The target was an anti-sigma factor antagonist from a Spirochaetota bacterium: MKVEQRINYGYVIYDITGDITYDNFTEIEDAIKDTLPDNFINVVLNIERVPYINSSALGWLVKLMKEVNAKGYHFFLMNVNQEIMGLLKLTNTLQYFKIIPNEQVLVEKEKKKELDKILNEIEEEKQE

The starting binder was an antibody Fv, numbered sequentially along each chain: VH: EVQLQQSGPELVKPGASVKMSCKASGYNETDRIVHWNKQSHGKSLEWIGYISDSGVYSGYNHKFKGKATLTVDKSSSTAYMDVRTLTSEDSAVYYCGRGPGTTIKYWGQGTTLTVSS VL: DVLMTQTPLSLPVSLGDQASISCRSSQTYLNSNVKIYVEWYLQKPGQSPKLLIYKNSNRASGVPDRFSGSGSGTDFTLKISRVEAEDLGVYYCFQNYVPPFTFGGGTKLEIK

Predicted starting complex, target first:
Amino acid sequence: MKVEQRINYGYVIYDITGDITYDNFTEIEDAIKDTLPDNFINVVLNIERVPYINSSALGWLVKLMKEVNAKGYHFFLMNVNQEIMGLLKLTNTLQYFKIIPNEQVLVEKEKKKELDKILNEIEEEKQE
Amino acid sequence: EVQLQQSGPELVKPGASVKMSCKASGYNETDRIVHWNKQSHGKSLEWIGYISDSGVYSGYNHKFKGKATLTVDKSSSTAYMDVRTLTSEDSAVYYCGRGPGTTIKYWGQGTTLTVSS
Amino acid sequence: DVLMTQTPLSLPVSLGDQASISCRSSQTYLNSNVKIYVEWYLQKPGQSPKLLIYKNSNRASGVPDRFSGSGSGTDFTLKISRVEAEDLGVYYCFQNYVPPFTFGGGTKLEIK
């Protein structure tokens, strides 16, 4: 399993490659503990390249999400495949996760945020 | 106290590759991140990237992605940096550092790389 | 990338003087409200850098209390209340909260 951190669109994104299992889940916890900056509030696990999560690791993922949220972050999963989506539904855990379908959603949200800034600046100039 | 011992100076020709080492002793479990920095003669420091002492999680400065590759041998507490396709612009002192998270608490003595025809 | 601009480039002092070194971060990425934290390092002649201050204002272990860091937003300051001979060298600010992490250009603290 490999984990690579990046920051885009105001989100801290962890790109995970490989299966997430009971034996390797602590590497994700360590990555977040060691590298998650406190000046961002949005955290994404990008699981596009995660073919499989075993059911034991899912319990740890729920626990991680709760711990990260308790620290004031917003925890998201991104690019959840059909098999993992099915697991979340079967275990009745889907409702605990905020899911971003794909990265284009974040791109469009950032474009909208920038447009809103421009419109607010125009409105403030009119109100002097 | 954590001590970082880096490999000795390298004199290499353009187009070659070099692999530097950084061996740690006396570290604790909170000082898990190995950082690499470049300092060209008479210039400031430039951050290259980091790698965990497990080798699992890493991050690179985009300017060095594909140029530098970070690896770890956990059994020997040794981090490595490979720098490929060397040019004179790669001539510098390279420092490894270690610390908790993104803080570089401990520094090695540096490895001087000279790329000369 | 976040650019760290240090001033002055050279700071000549007499021993016992107060010294003040400034560091300013750029905000050239899309979210200008991202909070930047800085660290300070001292590199003495012929030596590796050493950590002085982390997360703006926390002194590293063994760093004398004559060193203090402060700042917020884009403007950060390292102060030395009474300069001693062992304090001479090049000081670097470093932002390590927005990859790629970036160093300032350095400030050389030297005797008048």
């Amino acid at each position: 399993m490999k984990v690579e951190q990046r920051i885009n669109y105001g989100y801290v994104i962890y790109d995970i490659t490989g299966d997430i299992t009971y034996d390797n889940f602590t590497e994700i916890e360590d990555a977040i503990k060691d590298t998650l900056p406190d000046n961002f509030i949005n955290v994404v696990l990008n699981i596009e390249r995660v073919p499989y999560i075993n059911s034991s690791a899912l319990g740890w993922l729920v626990k991680l999400m709760k711990e990260v949220n308790a620290k004031g972050y917003h925890f998201f999963l991104m690019n959840v495949n059909q098999e993992i989506m099915g697991l979340l539904k079967l275990t009745n855990t889907l409702q605990y996760f905020k899911i971003i379908p794909n990265e284009q959603v974040l791109v469009e949200k950032e474009k909208k945020k920038e447009l809103d800034k421009i419109l607010n600046e125009i409105e403030e100039e009119k109100q002097e | 106290e954590v001590q970082l011992q880096q490999s000795g100076p390298e004199l290499v020709k353009p187009g070659a590759s070099v692999k530097m080492s950084c061996k740690a002793s006396g570290y604790n479990e909170t000082d898990r991140i190995v950082h690499w920095n470049k300092q060209s003669h008479g210039k400031s420091l430039e951050w290259i990237g980091y790698i965990s002492d497990s080798g699992v999680y890493s991050g690179y400065n985009h300017k060095f992605k594909g140029k530098a590759t970070l690896t770890v041998d956990k059994s020997s507490s040794t981090a490595y940096m490979d720098v490929r396709t060397l040019t004179s612009e790669d001539s510098a002192v390279y420092y490894c550092g270690r610390g908790p998270g993104t803080t570089i608490k401990y520094w090695g003595q540096g490895t001087t790389l000279t790329v000369s025809s | 990338d976040v650019l760290m601009t240090q001033t002055p480039l050279s700071l000549p002092v007499s021993l016992g003087d107060q010294a003040s070194i400034s560091c300013r971060s750029s905000q050239t990425y899309l979210n200008s409200n991202v909070k930047i934290y800085v660290e300070w390092y001292l590199q003495k002649p012929g030596q590796s850098p050493k950590l002085l201050i982390y997360k703006n204002s926390n002194r590293a272990s063994g760093v004398p209390d004559r060193f203090s860091g402060s700042g917020s937003g884009t403007d950060f300051t390292l102060k030395i209340s009474r300069v001693e001979a062992e304090d001479l060298g090049v000081y670097y600010c470093f932002q390590n909260y927005v990859p790629p992490f970036t160093f300032g250009g350095g400030t050389k603290l030297e005797i008048k």

The site covered the target's N-terminal strand, a helix bearing acidic E27, D30 and D34, and the following loop, P37 to I41. Heavy-chain CDR-H2 paired with the strand, CDR-H1 faced the helix, and the light chain met the loop and target I7. All structures and binding outcomes here are computed predictions, not experimental measurements.

Round 1 mutated heavy-chain Y to Q at position 50 and light-chain P to Q at position 99, and predicted affinity decreased sharply. The original rings had rested against target T35 and I7, respectively. Flexible amides may have fitted less well, but the model could not place the variant reliably.

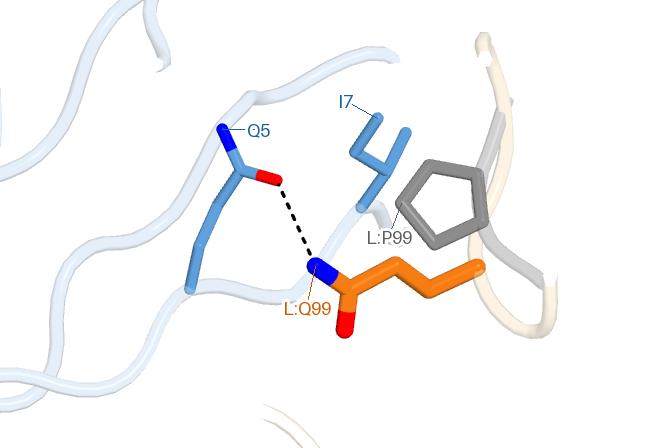
Light-chain P to Q at position 99 near target Q5 and I7, with the old side chain gray, the new orange and the target blue. These views use one predicted model apiece and draw its polar contacts as dashes; a bond that most other predictions lack is treated as absent in the text.

Round 2 combined heavy-chain R to S at position 32, I to Y at 33 and Y to H at 57 with light-chain L to H at 30. Predicted affinity decreased steeply. Heavy-chain R32 had formed salt bridges with target D30 and D34, while heavy-chain I33 and Y57 also touched that D34. Disturbing all three plausibly loosened the hold on the helix, though the new pose was uncertain.

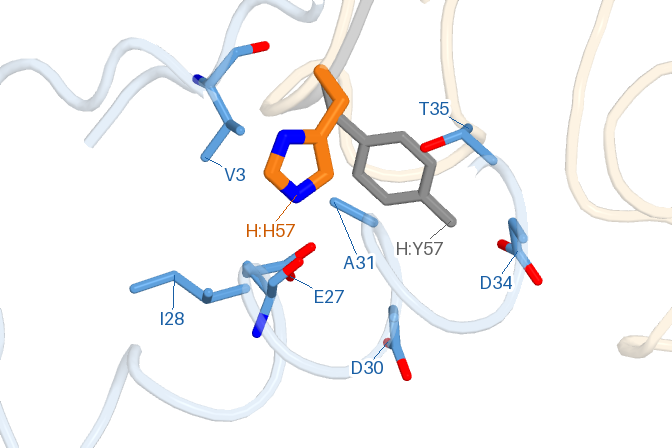
Heavy-chain Y to H at position 57, overlaid on the earlier pose, near target V3, D30, A31 and D34.

In round 3, heavy-chain G to Y at position 55 and light-chain L to R at 30 brought a large decrease in predicted affinity. The glycine's backbone had hydrogen-bonded to target K2; the leucine had no stable contact. A bulky ring might have distorted CDR-H2, but no dependable structure emerged.

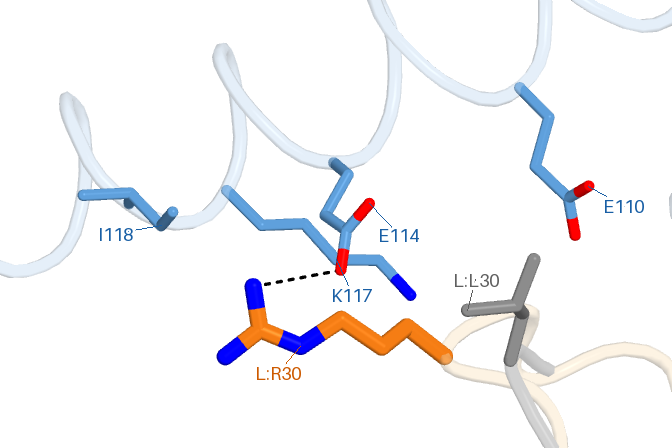
Light-chain L to R at position 30 near target E110, E114 and K117.

Round 4 changed heavy-chain R to K at position 32 and Y to K at 50, greatly decreasing predicted affinity. Lysine keeps arginine's charge but lacks the broad guanidinium group suited to bridging target D30 and D34. The second lysine replaced a ring beside target T35. Without a reliable pose, either could have been responsible.

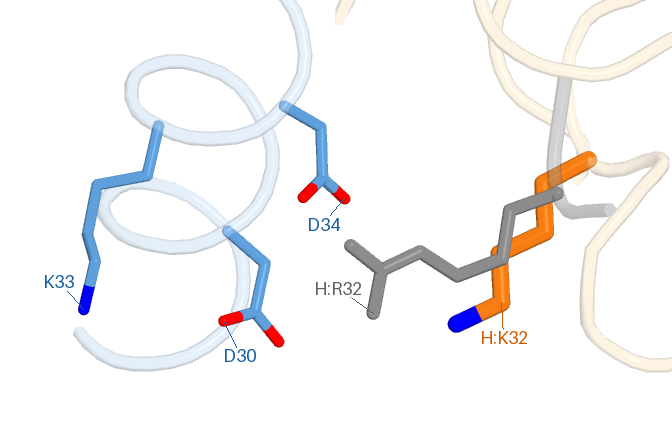
Heavy-chain R to K at position 32 near target D30, K33 and D34.

Round 5 tried heavy-chain Y to F at position 50 and Y to N at 57. Predicted affinity decreased, and the binding geometry was unresolved. Phenylalanine kept a ring, but asparagine was probably too small to replace heavy-chain Y57, which had spanned target V3, D30, A31, D34 and T35.

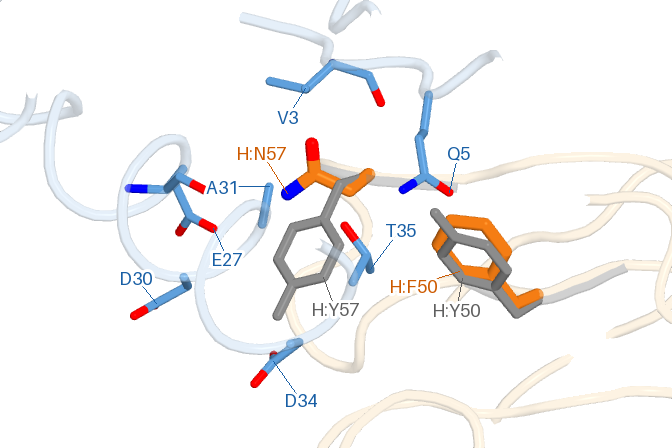
Heavy-chain Y to N at position 57 and Y to F at 50, overlaid on the earlier pose, near target V3, Q5, D34 and T35.

In round 6, light-chain Y to R at position 29 and L to S at 30 increased predicted affinity. Neither original residue had held a stable contact. The arginine formed a salt bridge with target E114, and the serine grazed target G10. The new charge pair may have helped, although the bridge between heavy-chain K65 and target E4 disappeared. This became the current lead.

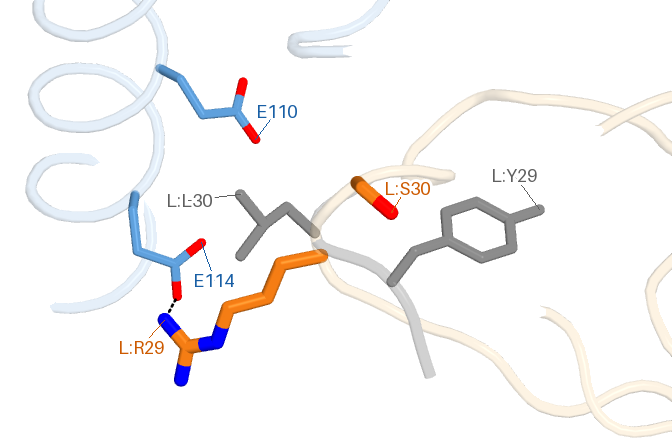
Light-chain L to S at position 30 and Y to R at 29 near target E110 and E114.

Round 7 made heavy-chain I to R at position 33 and V to Q at 56, plus light-chain S to L at 30 and Y to H at 97. Against the current lead, predicted affinity decreased markedly. The isoleucine had lain against target D34, the valine against target M1 and E27, and the tyrosine against target P37. More polar replacements may have weakened this packing, but the variant had no trustworthy pose.

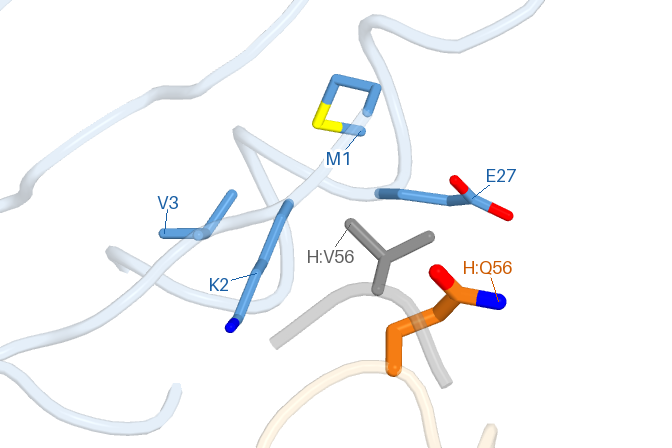
Heavy-chain V to Q at position 56 near target M1, V3 and E27.

Round 8 paired light-chain A to F at position 60 with Y to T at 97, for a large decrease in predicted affinity. Position 60 had no stable target contact before or after. Position 97 exchanged target P37 for F40, and heavy-chain V56 lost target M1. These small shifts did not explain so large a drop.

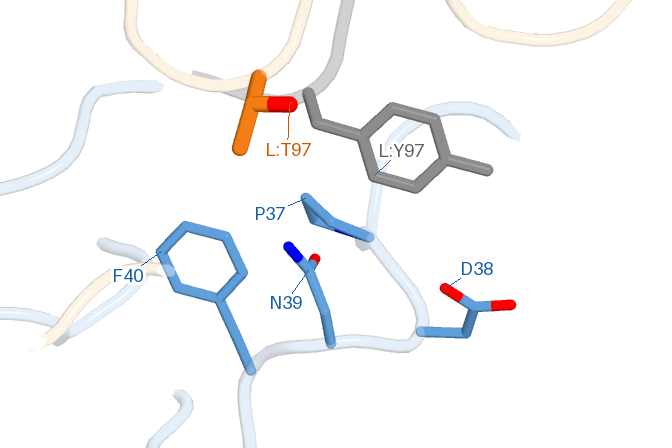
Light-chain Y to T at position 97 near target P37 and F40.

With heavy-chain S to T at position 58 and light-chain P to L at 99 in round 9, predicted affinity decreased sharply. The serine had paired backbone to backbone with target V3, and the proline had touched target I7. Threonine's extra methyl might have crowded the strand pairing, though the pose was too uncertain to tell.

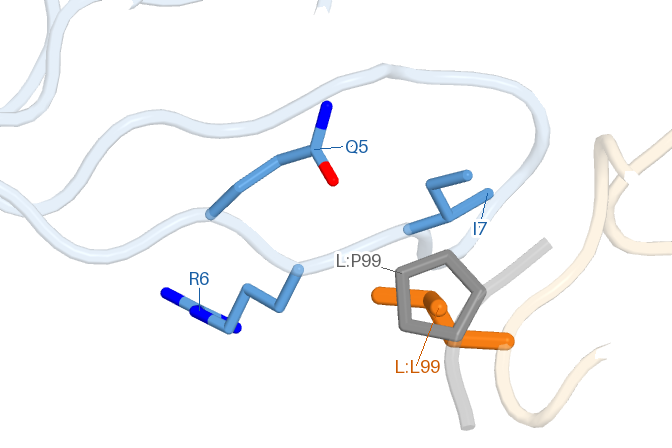
Light-chain P to L at position 99 near target Q5, R6 and I7.

Round 10 introduced heavy-chain G to D at position 55 and light-chain Y to S at 37, and predicted affinity decreased. The aspartate kept the backbone hydrogen bond to target K2 and added a salt bridge to it. The serine only brushed target N39, to which the tyrosine had hydrogen-bonded. An exposed salt bridge may have been too little compensation for losing that bond or glycine's flexibility.

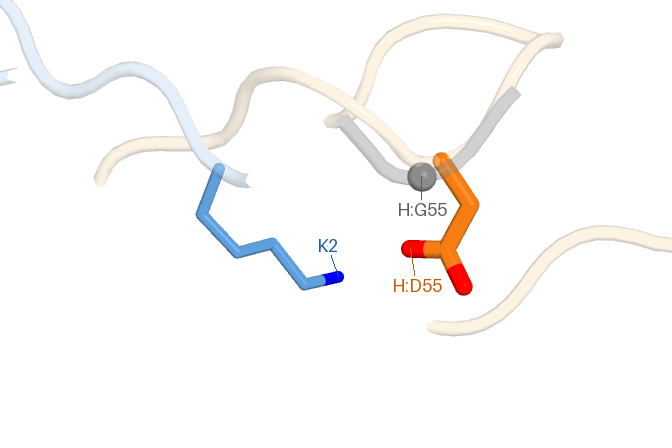
Heavy-chain G to D at position 55 near target K2.

Round 11 joined heavy-chain I to L at position 33 with light-chain Y to T at 97. Predicted affinity increased, making this the current lead. Leucine still lay against target D34, now joined in that packing by heavy-chain R32. Threonine kept target P37 and added F40. Light-chain S30 gained a backbone hydrogen bond with target Y9, while light-chain R29 lost its salt bridge. The same threonine had appeared in round 8, suggesting that its companion mutation mattered.

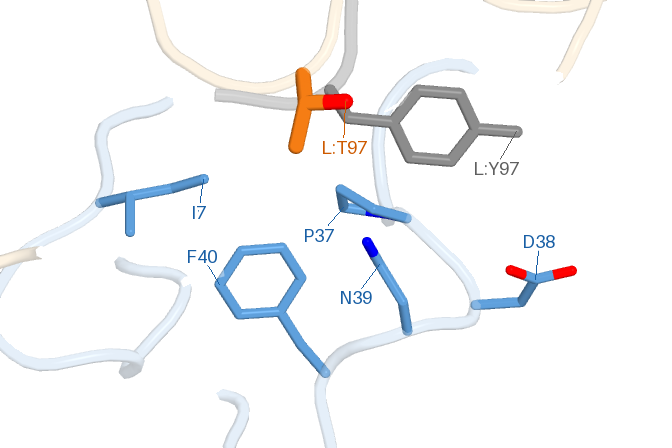
Light-chain Y to T at position 97 near target I7, P37 and F40.

Round 12 mutated heavy-chain T to D at position 30, R to T at 32 and G to S at 101, plus light-chain T to V at 97. A steep decrease in predicted affinity followed, with no reliable pose. All three heavy-chain positions had bordered target D34. Removing the arginine and adding an acid probably made that surface a poor electrostatic match.

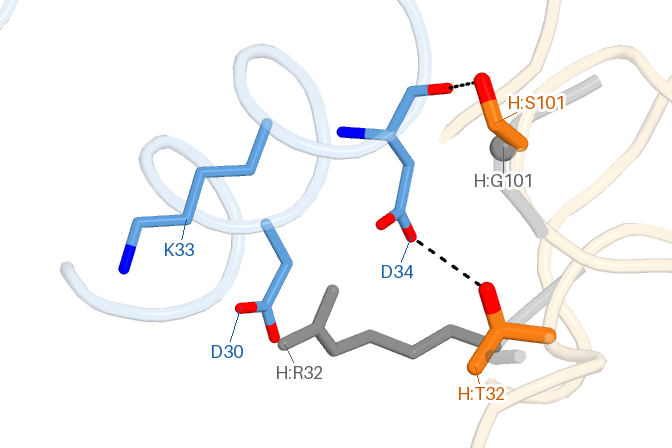
Heavy-chain R to T at position 32 and G to S at 101 near target D30, K33 and D34.

In round 13, heavy-chain Y to V at position 57 and light-chain P to S at 99 greatly decreased predicted affinity. The binder shifted. Serine gained hydrogen bonds to the backbone of target I7, but valine lost the tyrosine's bonds to target D30 and D34. Heavy-chain R32 also let go of target D30, suggesting that gains on the strand could not offset losses on the helix.

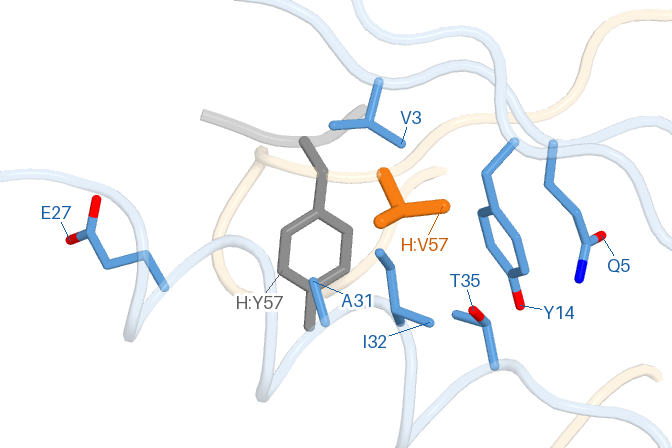
Heavy-chain Y to V at position 57 near target V3, Y14, A31 and T35.

Round 14 changed heavy-chain L to K at position 33 and G to K at 101, with light-chain V to W at 34 and V to M at 98. Predicted affinity decreased. The lysines hydrogen-bonded to the backbone of target D34 and L36 without forming salt bridges. Tryptophan retained target F40 and methionine lay more closely against target I7, but light-chain S30 lost target Y9. Partly burying unpaired charges may have been costly.

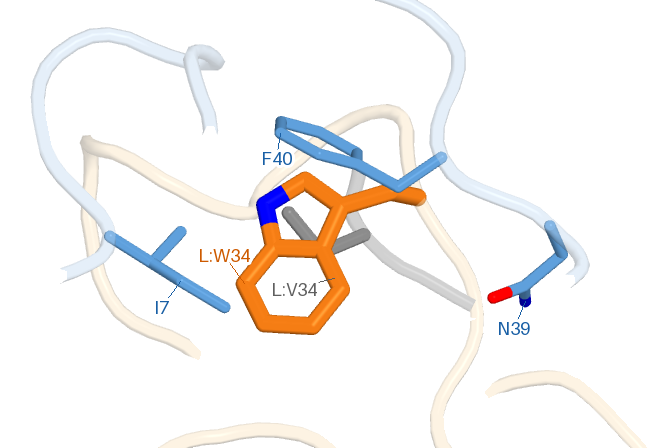
Light-chain V to W at position 34, with the old binder overlaid on the new pose, near target I7, N39 and F40.

Round 15 combined heavy-chain Y to Q at position 50 and V to N at 56 with light-chain K to T at 35 and T to I at 97. Predicted affinity decreased substantially, and the model found no dependable arrangement. The lysine had contacted target N39, and the threonine target P37 and F40. As in round 7, an amide replaced the valine beside target M1, hinting at a nonpolar preference there.

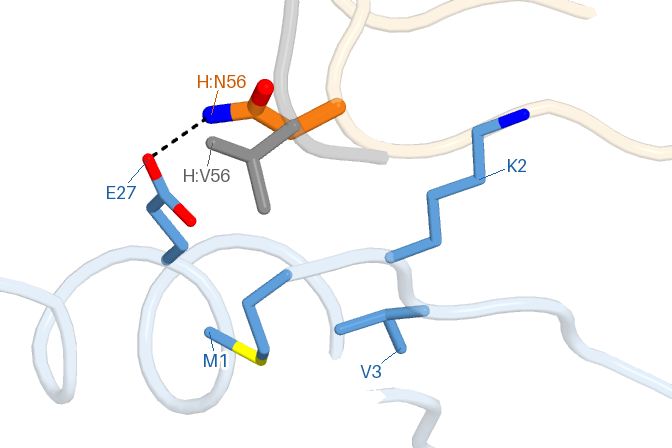
Heavy-chain V to N at position 56 near target M1, V3 and E27.

Round 16 made four light-chain mutations: N to Y at position 31, S to K at 32, V to L at 98 and P to L at 99. Predicted affinity increased, and all were kept. Tyrosine traded asparagine's hydrogen bonds to the target backbone for packing against target G10 and I41, while position 32 still had no stable contact. The leucines settled against target Q5, R6 and I7. Heavy-chain Y50 and S58 gained hydrogen bonds to target Q5, so fuller coverage of the strand plausibly helped. Leucine at light-chain 99, also present in round 9, was evidently tolerated in this setting.

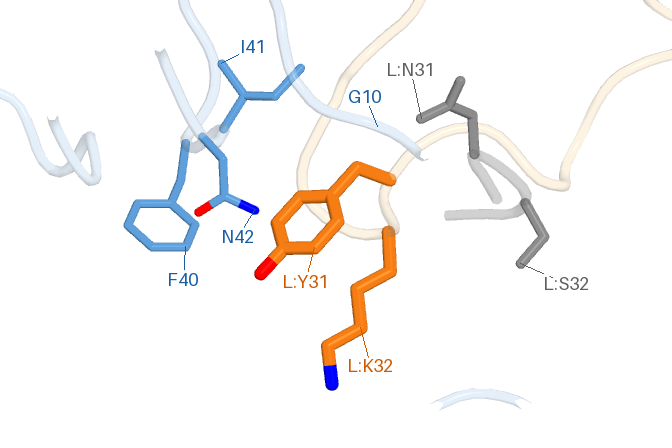
Light-chain N to Y at position 31 and S to K at 32, with the old binder overlaid on the new pose, near target G10, F40 and I41.

The best design carried the mutations of rounds 6, 11 and 16, with a confidently modelled interface and far higher predicted affinity than the start: VH: EVQLQQSGPELVKPGASVKMSCKASGYNETDRLVHWNKQSHGKSLEWIGYISDSGVYSGYNHKFKGKATLTVDKSSSTAYMDVRTLTSEDSAVYYCGRGPGTTIKYWGQGTTLTVSS VL: DVLMTQTPLSLPVSLGDQASISCRSSQTRSYKNVKIYVEWYLQKPGQSPKLLIYKNSNRASGVPDRFSGSGSGTDFTLKISRVEAEDLGVYYCFQNTLLPFTFGGGTKLEIK

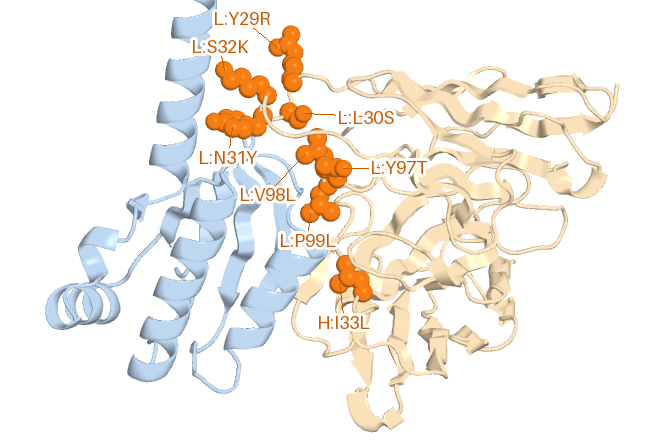
The final complex, with the target pale blue, the binder pale orange and side chains that differ from the start as orange spheres.

For this target, the predictions favored a binder that held both strand and helix. Heavy-chain G55, V56 and S58 supplied backbone hydrogen bonds to target K2, V3 and Q5. The acidic helix suited heavy-chain arginine at 32, an aliphatic residue at 33, and tyrosines at 50 and 57, whose rings packed while their hydroxyls could hydrogen-bond. On the light chain, the predictions favored leucines at 98 and 99 along the strand, tyrosine at 31 against target I41, and compact threonine at 97 beside target P37.

They argued against replacing heavy-chain R32, Y50 or Y57, putting charge at heavy-chain 33 or amides at heavy-chain 56, and accepting a new salt bridge at the expense of existing contacts. Because every round changed several residues, these preferences remain inferences from combinations.